Edits to a minibinder against a Sulfurimonas Hpt domain-containing protein

The target is an Hpt domain-containing protein from Sulfurimonas, possibly one domain of it.

Target sequence: MNYLINLKDIADELDFDVEDVEMIMDSFMEESKSNLKQLKIAVESNDIEQITQSSHAIKGSASNILLNDITSAAKEIEDNTREGNSIDYMGKYIKLEKLLQGLIDEE

Starting binder: EEEEEEEEEEEAEELIRLLRRLLRKLRRKIRRRRRGGDDDDDENREIIREGKELRESIREAIRSRNFSELREVMFEAVGFLRFFRELERRR

In silico complex, binder last:
Amino acid sequence: MNYLINLKDIADELDFDVEDVEMIMDSFMEESKSNLKQLKIAVESNDIEQITQSSHAIKGSASNILLNDITSAAKEIEDNTREGNSIDYMGKYIKLEKLLQGLIDEE
Amino acid sequence: EEEEEEEEEEEAEELIRLLRRLLRKLRRKIRRRRRGGDDDDDENREIIREGKELRESIREAIRSRNFSELREVMFEAVGFLRFFRELERRR
């Protein structure tokens, strides 16, 4: 996987080897693809509980590896569902998808 | 179908190797904190307790070889080690 972000900066910040950070990022991308698919389905079906769960999972893993923009986007979705707010969840999903796609060079 | 199972087992084995490295890091961090150990700080004792609980969760995930559990504890370990590094910077 070719990442467009500086894995060495993350490795230095977390005191990990760059190889370990790459494995962590690969695992994050796999998990996030699954959660993003579930999030889209949940938004399309207005399944609020599943929107909360899917966005929470993305937020947690992104936060642990310092992906702040992705963390904030997922947190916004999660917080609004827990507060019972009616927002454009499809629009927020699209923003989150674009941020995740922006991590890698080509799909 | 057999091809997909084989790929998951290979990914689980790679994750287990990473988790064993993270366990070593976690053990070192806990040991250093205990050796600094005239510190009666309730916060420090709670951090050590949480670290020990995480070590056990990692061991349980490794024994289960469940890929989802392995990924979950891996991210928890990364987050906890990041938290430890943040504490070290405050000194």
């Amino acid at each position: 996987m070719n990442y467009l972000i500086n894995l060495k900066d993350i490795a230095d910040e977390l005191d990990f080897d760059v190889e370990d950070v790459e494995m962590i990022m690969d695992s994050f991308m796999e998990e996030s693809k699954s959660n993003l698919k579930q999030l889209k389905i949940a938004v399309e079906s207005n399944d609020i509980e599943q929107i909360t769960q899917s966005s929470h999972a993305i937020k947690g893993s992104a936060s642990n590896i310092l992906l702040n923009d992705i963390t904030s986007a997922a947190k916004e979705i999660e917080d609004n569902t827990r507060e019972g707010n009616s927002i454009d969840y499809m629009g927020k999903y699209i923003k989150l998808e674009k941020l995740l796609q922006g991590l890698i060079d080509e799909e | 179908e057999e091809e997909e199972e084989e790929e998951e087992e290979e990914e689980a084995e790679e994750l287990i190797r990473l988790l064993r490295r993270l366990l070593r890091k976690l053990r070192r961090k806990i040991r250093r904190r205990r050796r600094g150990g005239d510190d009666d700080d309730d916060e420090n004792r709670e951090i050590i307790r949480e670290g020990k609980e995480l070590r056990e969760s990692i061991r349980e995930a490794i024994r289960s070889r469940n890929f989802s559990e392995l990924r979950e504890v891996m991210f928890e370990a990364v987050g906890f080690l990041r938290f430890f590094r943040e504490l070290e910077r405050r000194r």

All structures and binding outcomes here are computed predictions, with no experiment behind them.

1. Given R21F and R85G, the binder is predicted to bind worse than the starting design, and no reliable pose emerges. Binder Arg21 forms a salt bridge with target Asp20, while binder Arg85 hydrogen-bonds to the backbone of target Asp12 and Glu13 and lies against Glu13, Leu14 and Asp15. Neither replacement offers this acidic surface a positive charge, and either could be responsible.

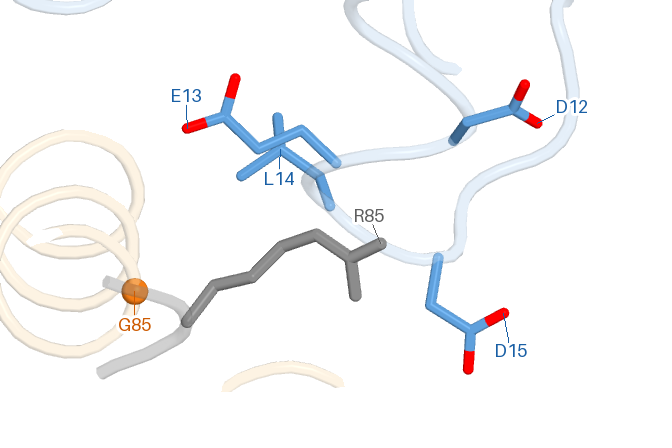
R85G beside target Asp12, Glu13, Leu14 and Asp15, with the old side chain gray, the new one orange and target residues blue. Only one of the repeated predictions is pictured each time, with dashes for its possible hydrogen bonds; a bond that most other predictions lack is treated as absent in the text.

2. The predicted affinity of the E14R, F75Y mutant comes out about even with the working design. Binder position 14 only grazes target Met23 with either residue. Phe75, on binder helix 3, rests against target Ser27, Phe28, Glu31 and Ser61. Tyrosine keeps Ser61, loses the Ser27 and Phe28 packing and hydrogen-bonds to Glu31. That bond and a new salt bridge from binder Lys29 to target Asp15 may offset the loss.

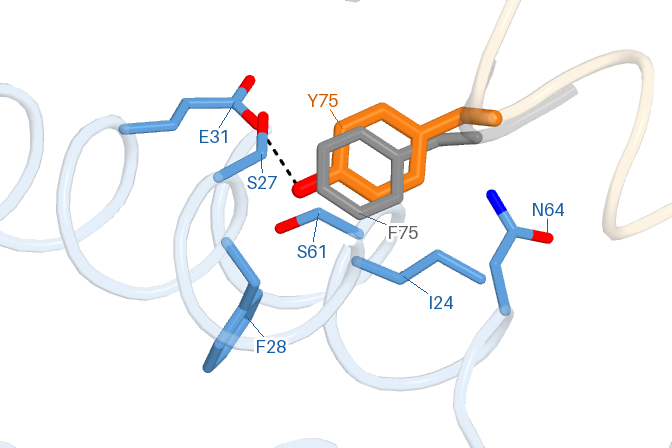
F75Y with target Ile24, Ser27, Phe28, Glu31, Ser61 and Asn64.

3. With L22A, F75H, R82E and R89F, the complex is predicted to form far less readily, and the binder cannot be placed with confidence. The edits shrink the binder side chain against target Phe16, put a more polar ring by Phe28, reverse the charge by Leu14 and Leu66, and remove a salt bridge to Glu13. Their effects cannot be separated.

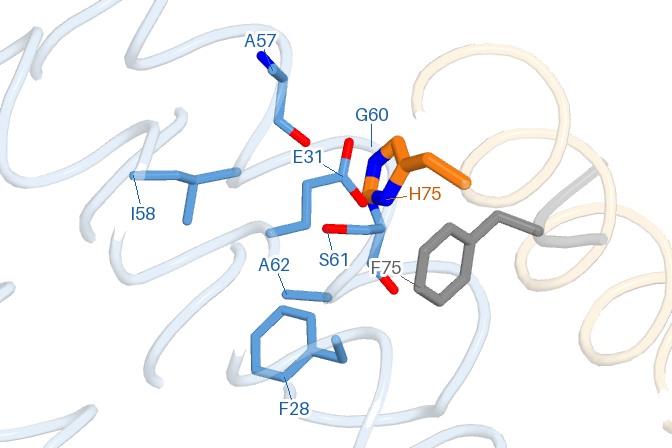
F75H, laid onto the earlier design's pose, with target Phe28, Glu31 and Ala57 to Ala62.

4. Given K25Q and R85G, the binder is expected to bind worse, again without a dependable pose. Binder Lys25 hydrogen-bonds to the backbone of target Asp15 and lies against Phe16, close to the stretch that binder Arg85 holds. R85G recurs from mutant 1, which casts suspicion on it without isolating it.

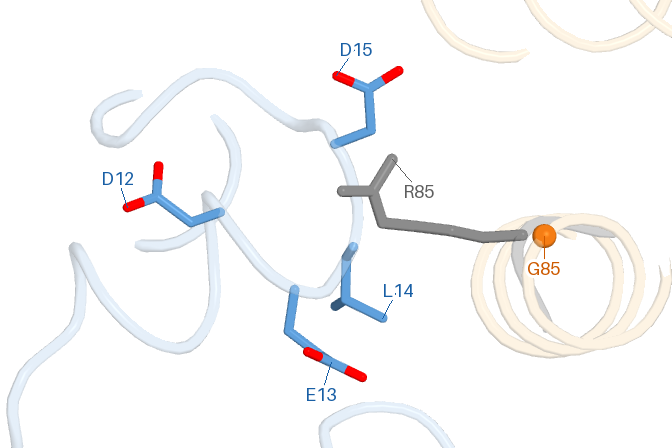
R85G, laid onto the earlier design's pose, with target Asp12 to Asp15.

5. The modelled affinity of the R21Y mutant falls far behind, and its pose is uncertain. Tyrosine cannot replace the salt bridge to target Asp20. Since this edit stands alone, the charge pair on binder helix 1 appears to be an important anchor.

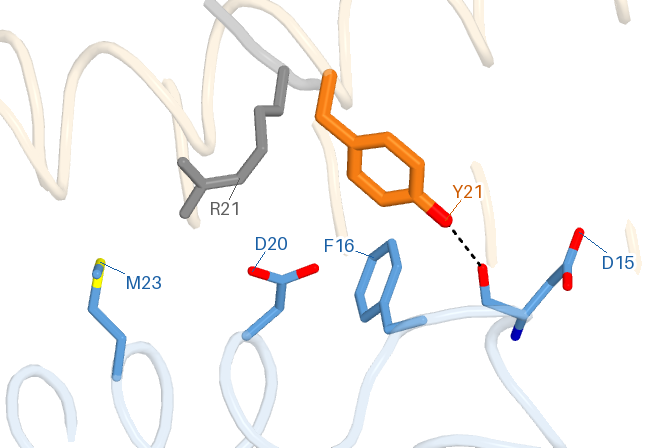
R21Y with target Asp15, Phe16, Asp20 and Met23.

6. With R89M, the complex is predicted to form about as readily. Methionine gives up the salt bridge to target Glu13 and finds no lasting contact, and binder Val78 loses its packing on target Asn64. This charge pair near the end of helix 3 seems dispensable, perhaps because it is exposed to water.

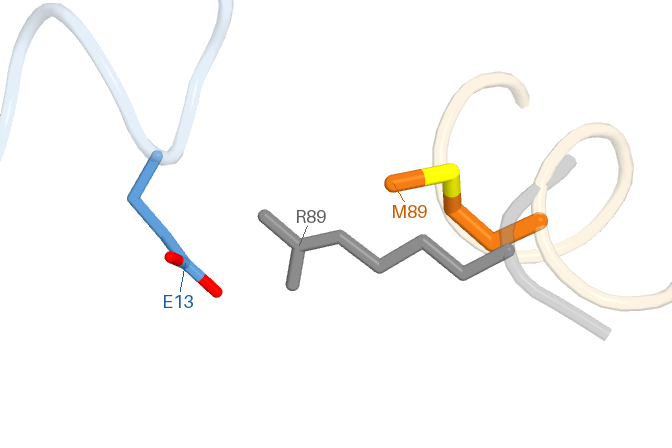
R89M with target Glu13.

7. Given F75Y alone, the binder is predicted to bind worse, and no convincing pose results. The added hydroxyl may suit the partly nonpolar site around target Phe28 poorly. The same edit is tolerated alongside E14R in mutant 2, so its cost appears to depend on context.

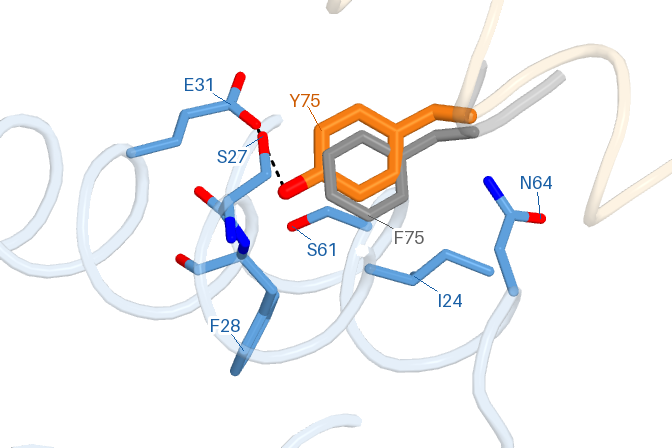
F75Y with target Ile24, Ser27, Phe28, Glu31, Ser61 and Asn64.

8. The computed affinity of the E1P, R82H mutant comes out ahead, and it becomes the working design. Binder position 1 makes no stable target contact with either residue. His82 keeps the packing on target Leu14 and Leu66 but drops the arginine's hydrogen bond to the Ser63 backbone. A compact, mostly neutral ring may suit these leucines better, though a contribution from Pro1 cannot be excluded.

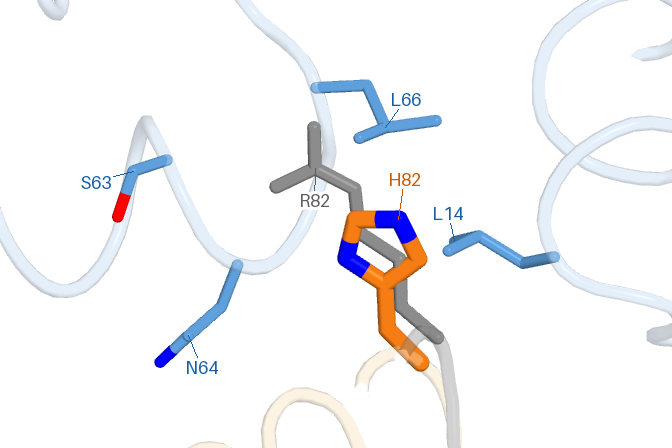
R82H with target Leu14, Ser63, Asn64 and Leu66.

9. With L22I, the complex is predicted to form more readily, and the edit is carried forward. Both residues lie against target Phe16. Elsewhere, binder Leu18 now reaches target Ile24, while binder Arg85 comes away from target Leu14. The differently branched side chain may seat helix 1 a little closer to the hydrophobic surface.

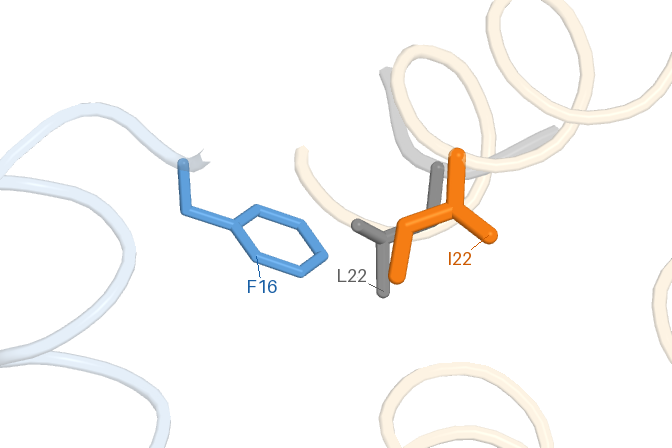
L22I with target Phe16.

10. Given E11K and R85W, the binder is expected to bind far worse. Lys11 removes a like-charge approach to target Glu30 but makes no lasting contact itself. Trp85 merely rests on target Glu13, giving up the backbone hydrogen bonds and the salt bridge that arginine makes with Asp15 in the working design. Binder His82 and Arg89 also lose their bonds to Glu13. These losses probably outweigh a new salt bridge from binder Arg71 to target Glu30.

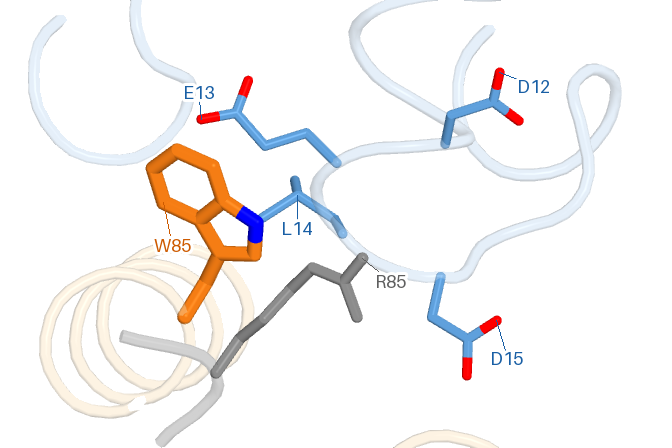
R85W with target Asp12 to Asp15.

11. The predicted affinity of the E72S, F75L mutant comes out ahead, making it the working design. Binder Ser72 brushes target Glu31. Leu75 keeps target Phe28, trades Ser27, Ser61 and Ile65 for Glu31, and makes a backbone hydrogen bond to Asn64. The contacts do not clearly explain the gain, although removing an acid near target Glu31 may ease repulsion.

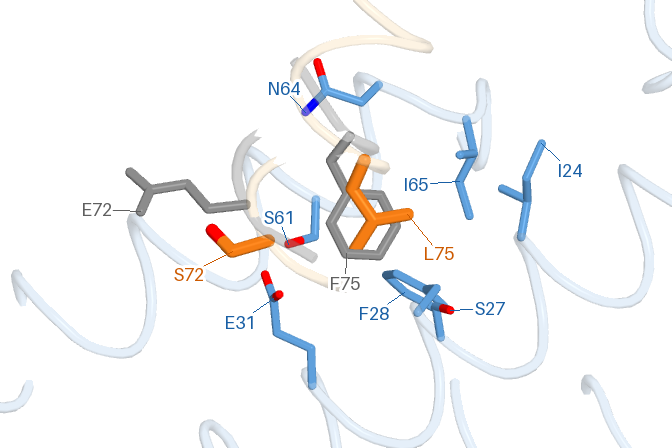
F75L and E72S with target Ile24, Ser27, Phe28, Glu31, Ser61, Asn64 and Ile65.

12. With E14L, K25L, F67L and L75F, the complex is predicted to form more readily, and all four edits are kept. Binder Leu14 offers target Met23 a nonpolar partner in place of an acid. The restored Phe75 spans target Ser27, Phe28, Ser61, Asn64 and Ile65. Binder Leu18 and Val78 pick up target Ile24 and Ile65 respectively, and binder Glu11 hydrogen-bonds to Ser27. Binder Leu25 surrenders the lysine's bonds to target Asp15, and Leu67 stays off the interface. Fuller hydrophobic packing plausibly accounts for the gain.

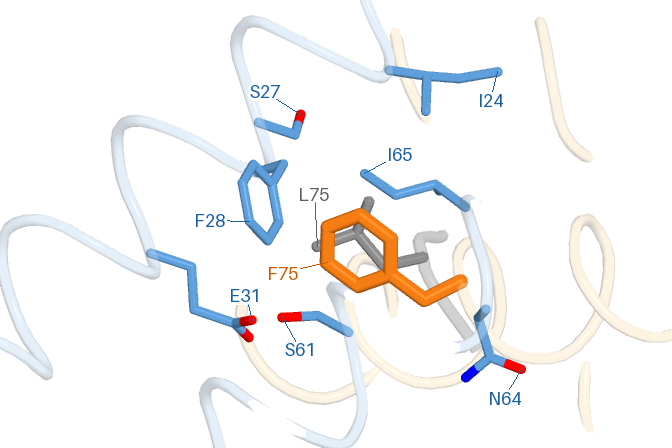
L75F with target Ile24, Ser27, Phe28, Glu31, Ser61, Asn64 and Ile65.

13. Given E76S, the binder is expected to bind much as before, and the working design stands. Either side chain only skims target Asn64, so there seems little to gain or lose here.

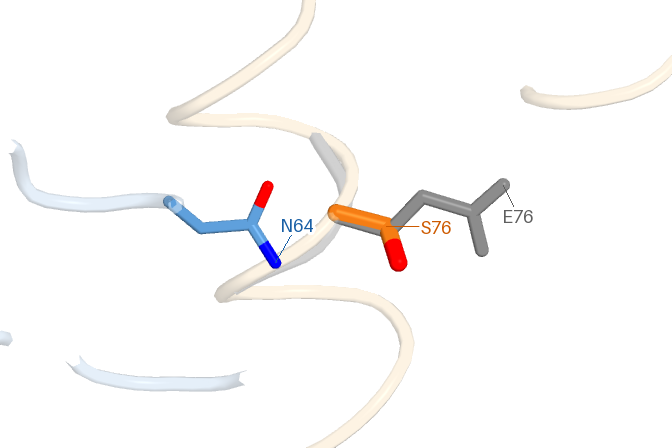
E76S with target Asn64.

14. The modelled affinity of the S68P mutant comes out about even, and the edit is not kept. Neither residue engages the target. Proline often disrupts helices, but its position near the start of binder helix 3 may make it tolerable.

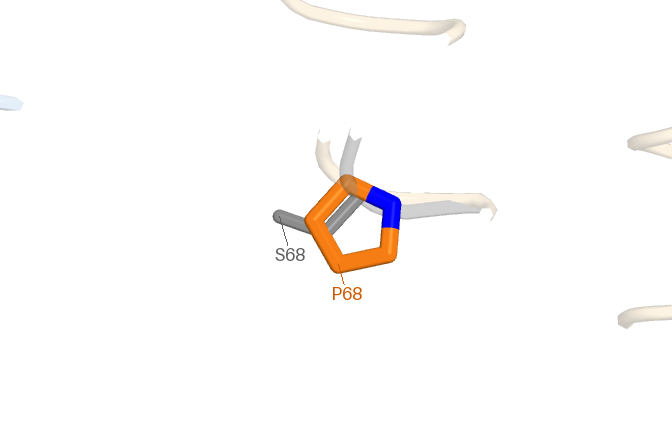
S68P, with no target residue near enough to be drawn.

15. With E11R, L14E, S57A and R85L, the complex is predicted to form far less readily. Binder Arg11 exchanges a hydrogen bond to target Ser27 for a salt bridge to Glu30, Glu14 returns an acid to target Met23, and Ala57 lies away from the interface. Leu85 touches target Glu13 and Leu14 but cannot bond to the Glu13 backbone or pair with Asp15. As in mutant 10, new charge pairing at Glu30 does not rescue a binder lacking Arg85.

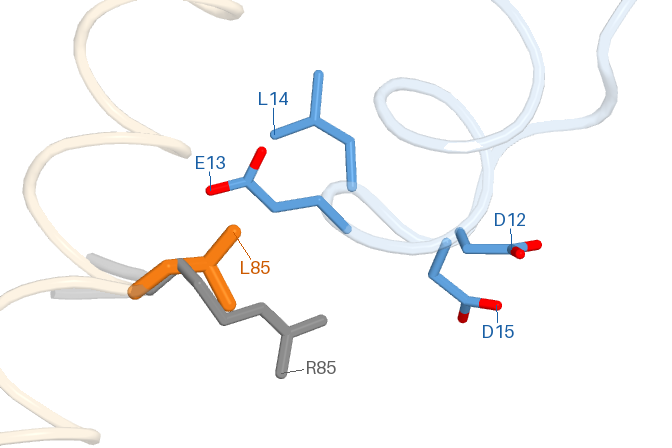
R85L with target Asp12 to Asp15.

16. Given F75L alone, the binder is predicted to bind worse. Leucine keeps target Ser27 and Phe28 and gains Glu31, but no longer reaches Ser61 or Ile65. Binder Val78 also loses target Ile65, and binder Glu11 loses Ser27. The larger ring appears to fill this site better, which suggests that mutant 11 owes its gain to E72S or to its different background.

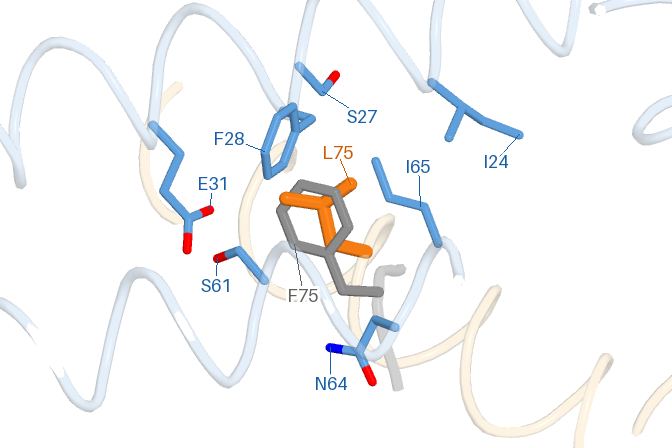
F75L with target Ile24, Ser27, Phe28, Glu31, Ser61, Asn64 and Ile65.

17. The computed affinity of the M74V, F75T mutant falls far behind. Binder Val74 still meets target Ile24, but Thr75 loses all the ring's packing and has only a backbone hydrogen bond to Asn64. The backbone bond between binder Gly79 and target Asn64 also disappears. An underfilled site at position 75 is the likelier cause, though M74V may contribute.

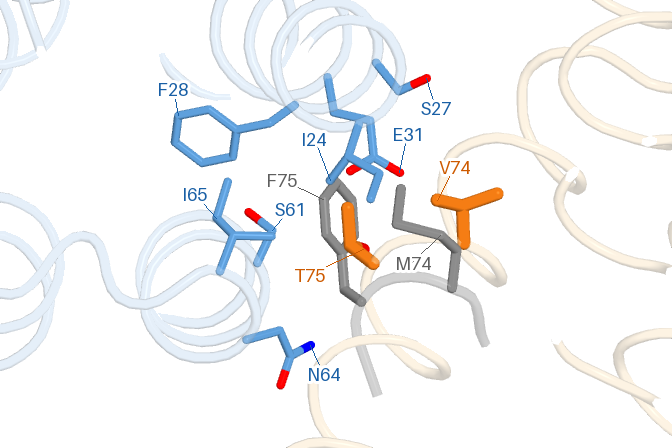
F75T and M74V with target Ile24, Ser27, Phe28, Glu31, Ser61, Asn64 and Ile65.

18. With L14K, F75L, L81A and R85L, the complex is predicted to form far less readily. Binder Lys14 gains a salt bridge to target Glu19, but Leu75 retains only Ser27 and Phe28, and Ala81 loses Phe16. Leu85 gives up the arginine's polar bonds and lies against target Asp9, Ile10 and Glu13. Binder Arg21 now reaches the backbone of target Leu14 and Asp15, suggesting that the binder shifts as several anchors weaken together.

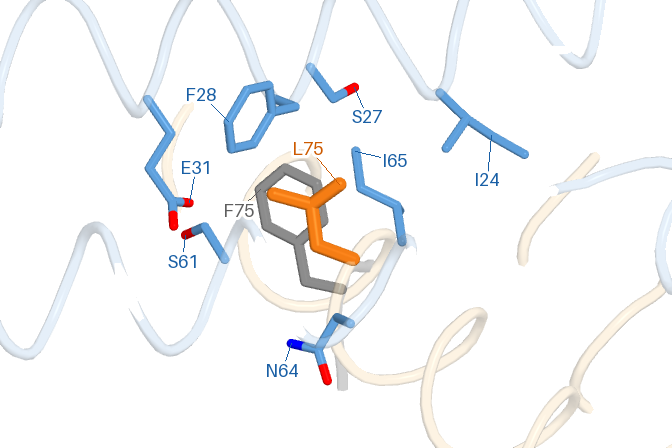
F75L with target Ile24, Ser27, Phe28, Glu31, Ser61, Asn64 and Ile65.

The best design is mutant 12, which carries E1P, E14L, L22I, K25L, F67L, E72S and R82H relative to the start. It is predicted to bind far better than the starting binder, with a confidently modelled interface.

Final binder: PEEEEEEEEEEAELLIRLLRRILRLLRRKIRRRRRGGDDDDDENREIIREGKELRESIREAIRSRNLSELRSVMFEAVGFLHFFRELERRR

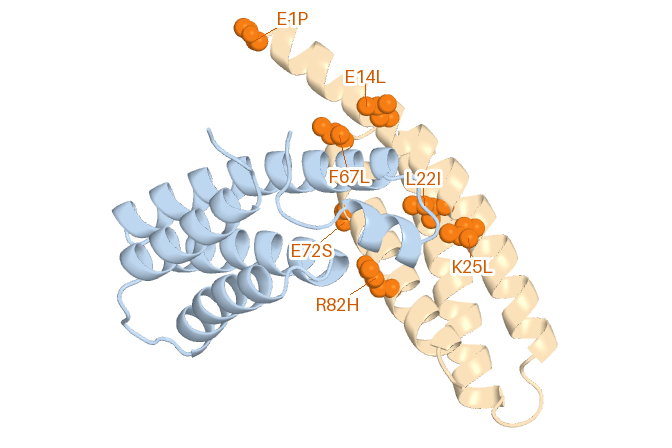
The final complex, with the target pale blue, the binder pale orange and side chains that differ from the start shown as orange spheres.

Against this target, the predictions favor a hydrophobic center on binder helices 1 and 3. Phenylalanine at binder position 75 fills the site by target Phe28, Ser61 and Ile65. Binder Leu18, Met74 and Val78 cover target Ile24, while Ile22 and Leu81 meet Phe16, with isoleucine preferred to leucine at position 22. Binder Leu14 against target Met23, and His82 against target Leu14 and Leu66, also fit, though neither is tested alone.

At the acidic rim, the predictions favor arginine at binder position 21, paired with target Asp20, and at position 85, bonded to the Glu13 backbone and Asp15. Every mutant lacking Arg85 is predicted to fare worse, although each carries other edits. Binder positions 68, 76 and 89 tolerate the replacements tried. The changes to avoid are replacing Arg21 or Arg85 with uncharged residues and making position 75 smaller or more polar.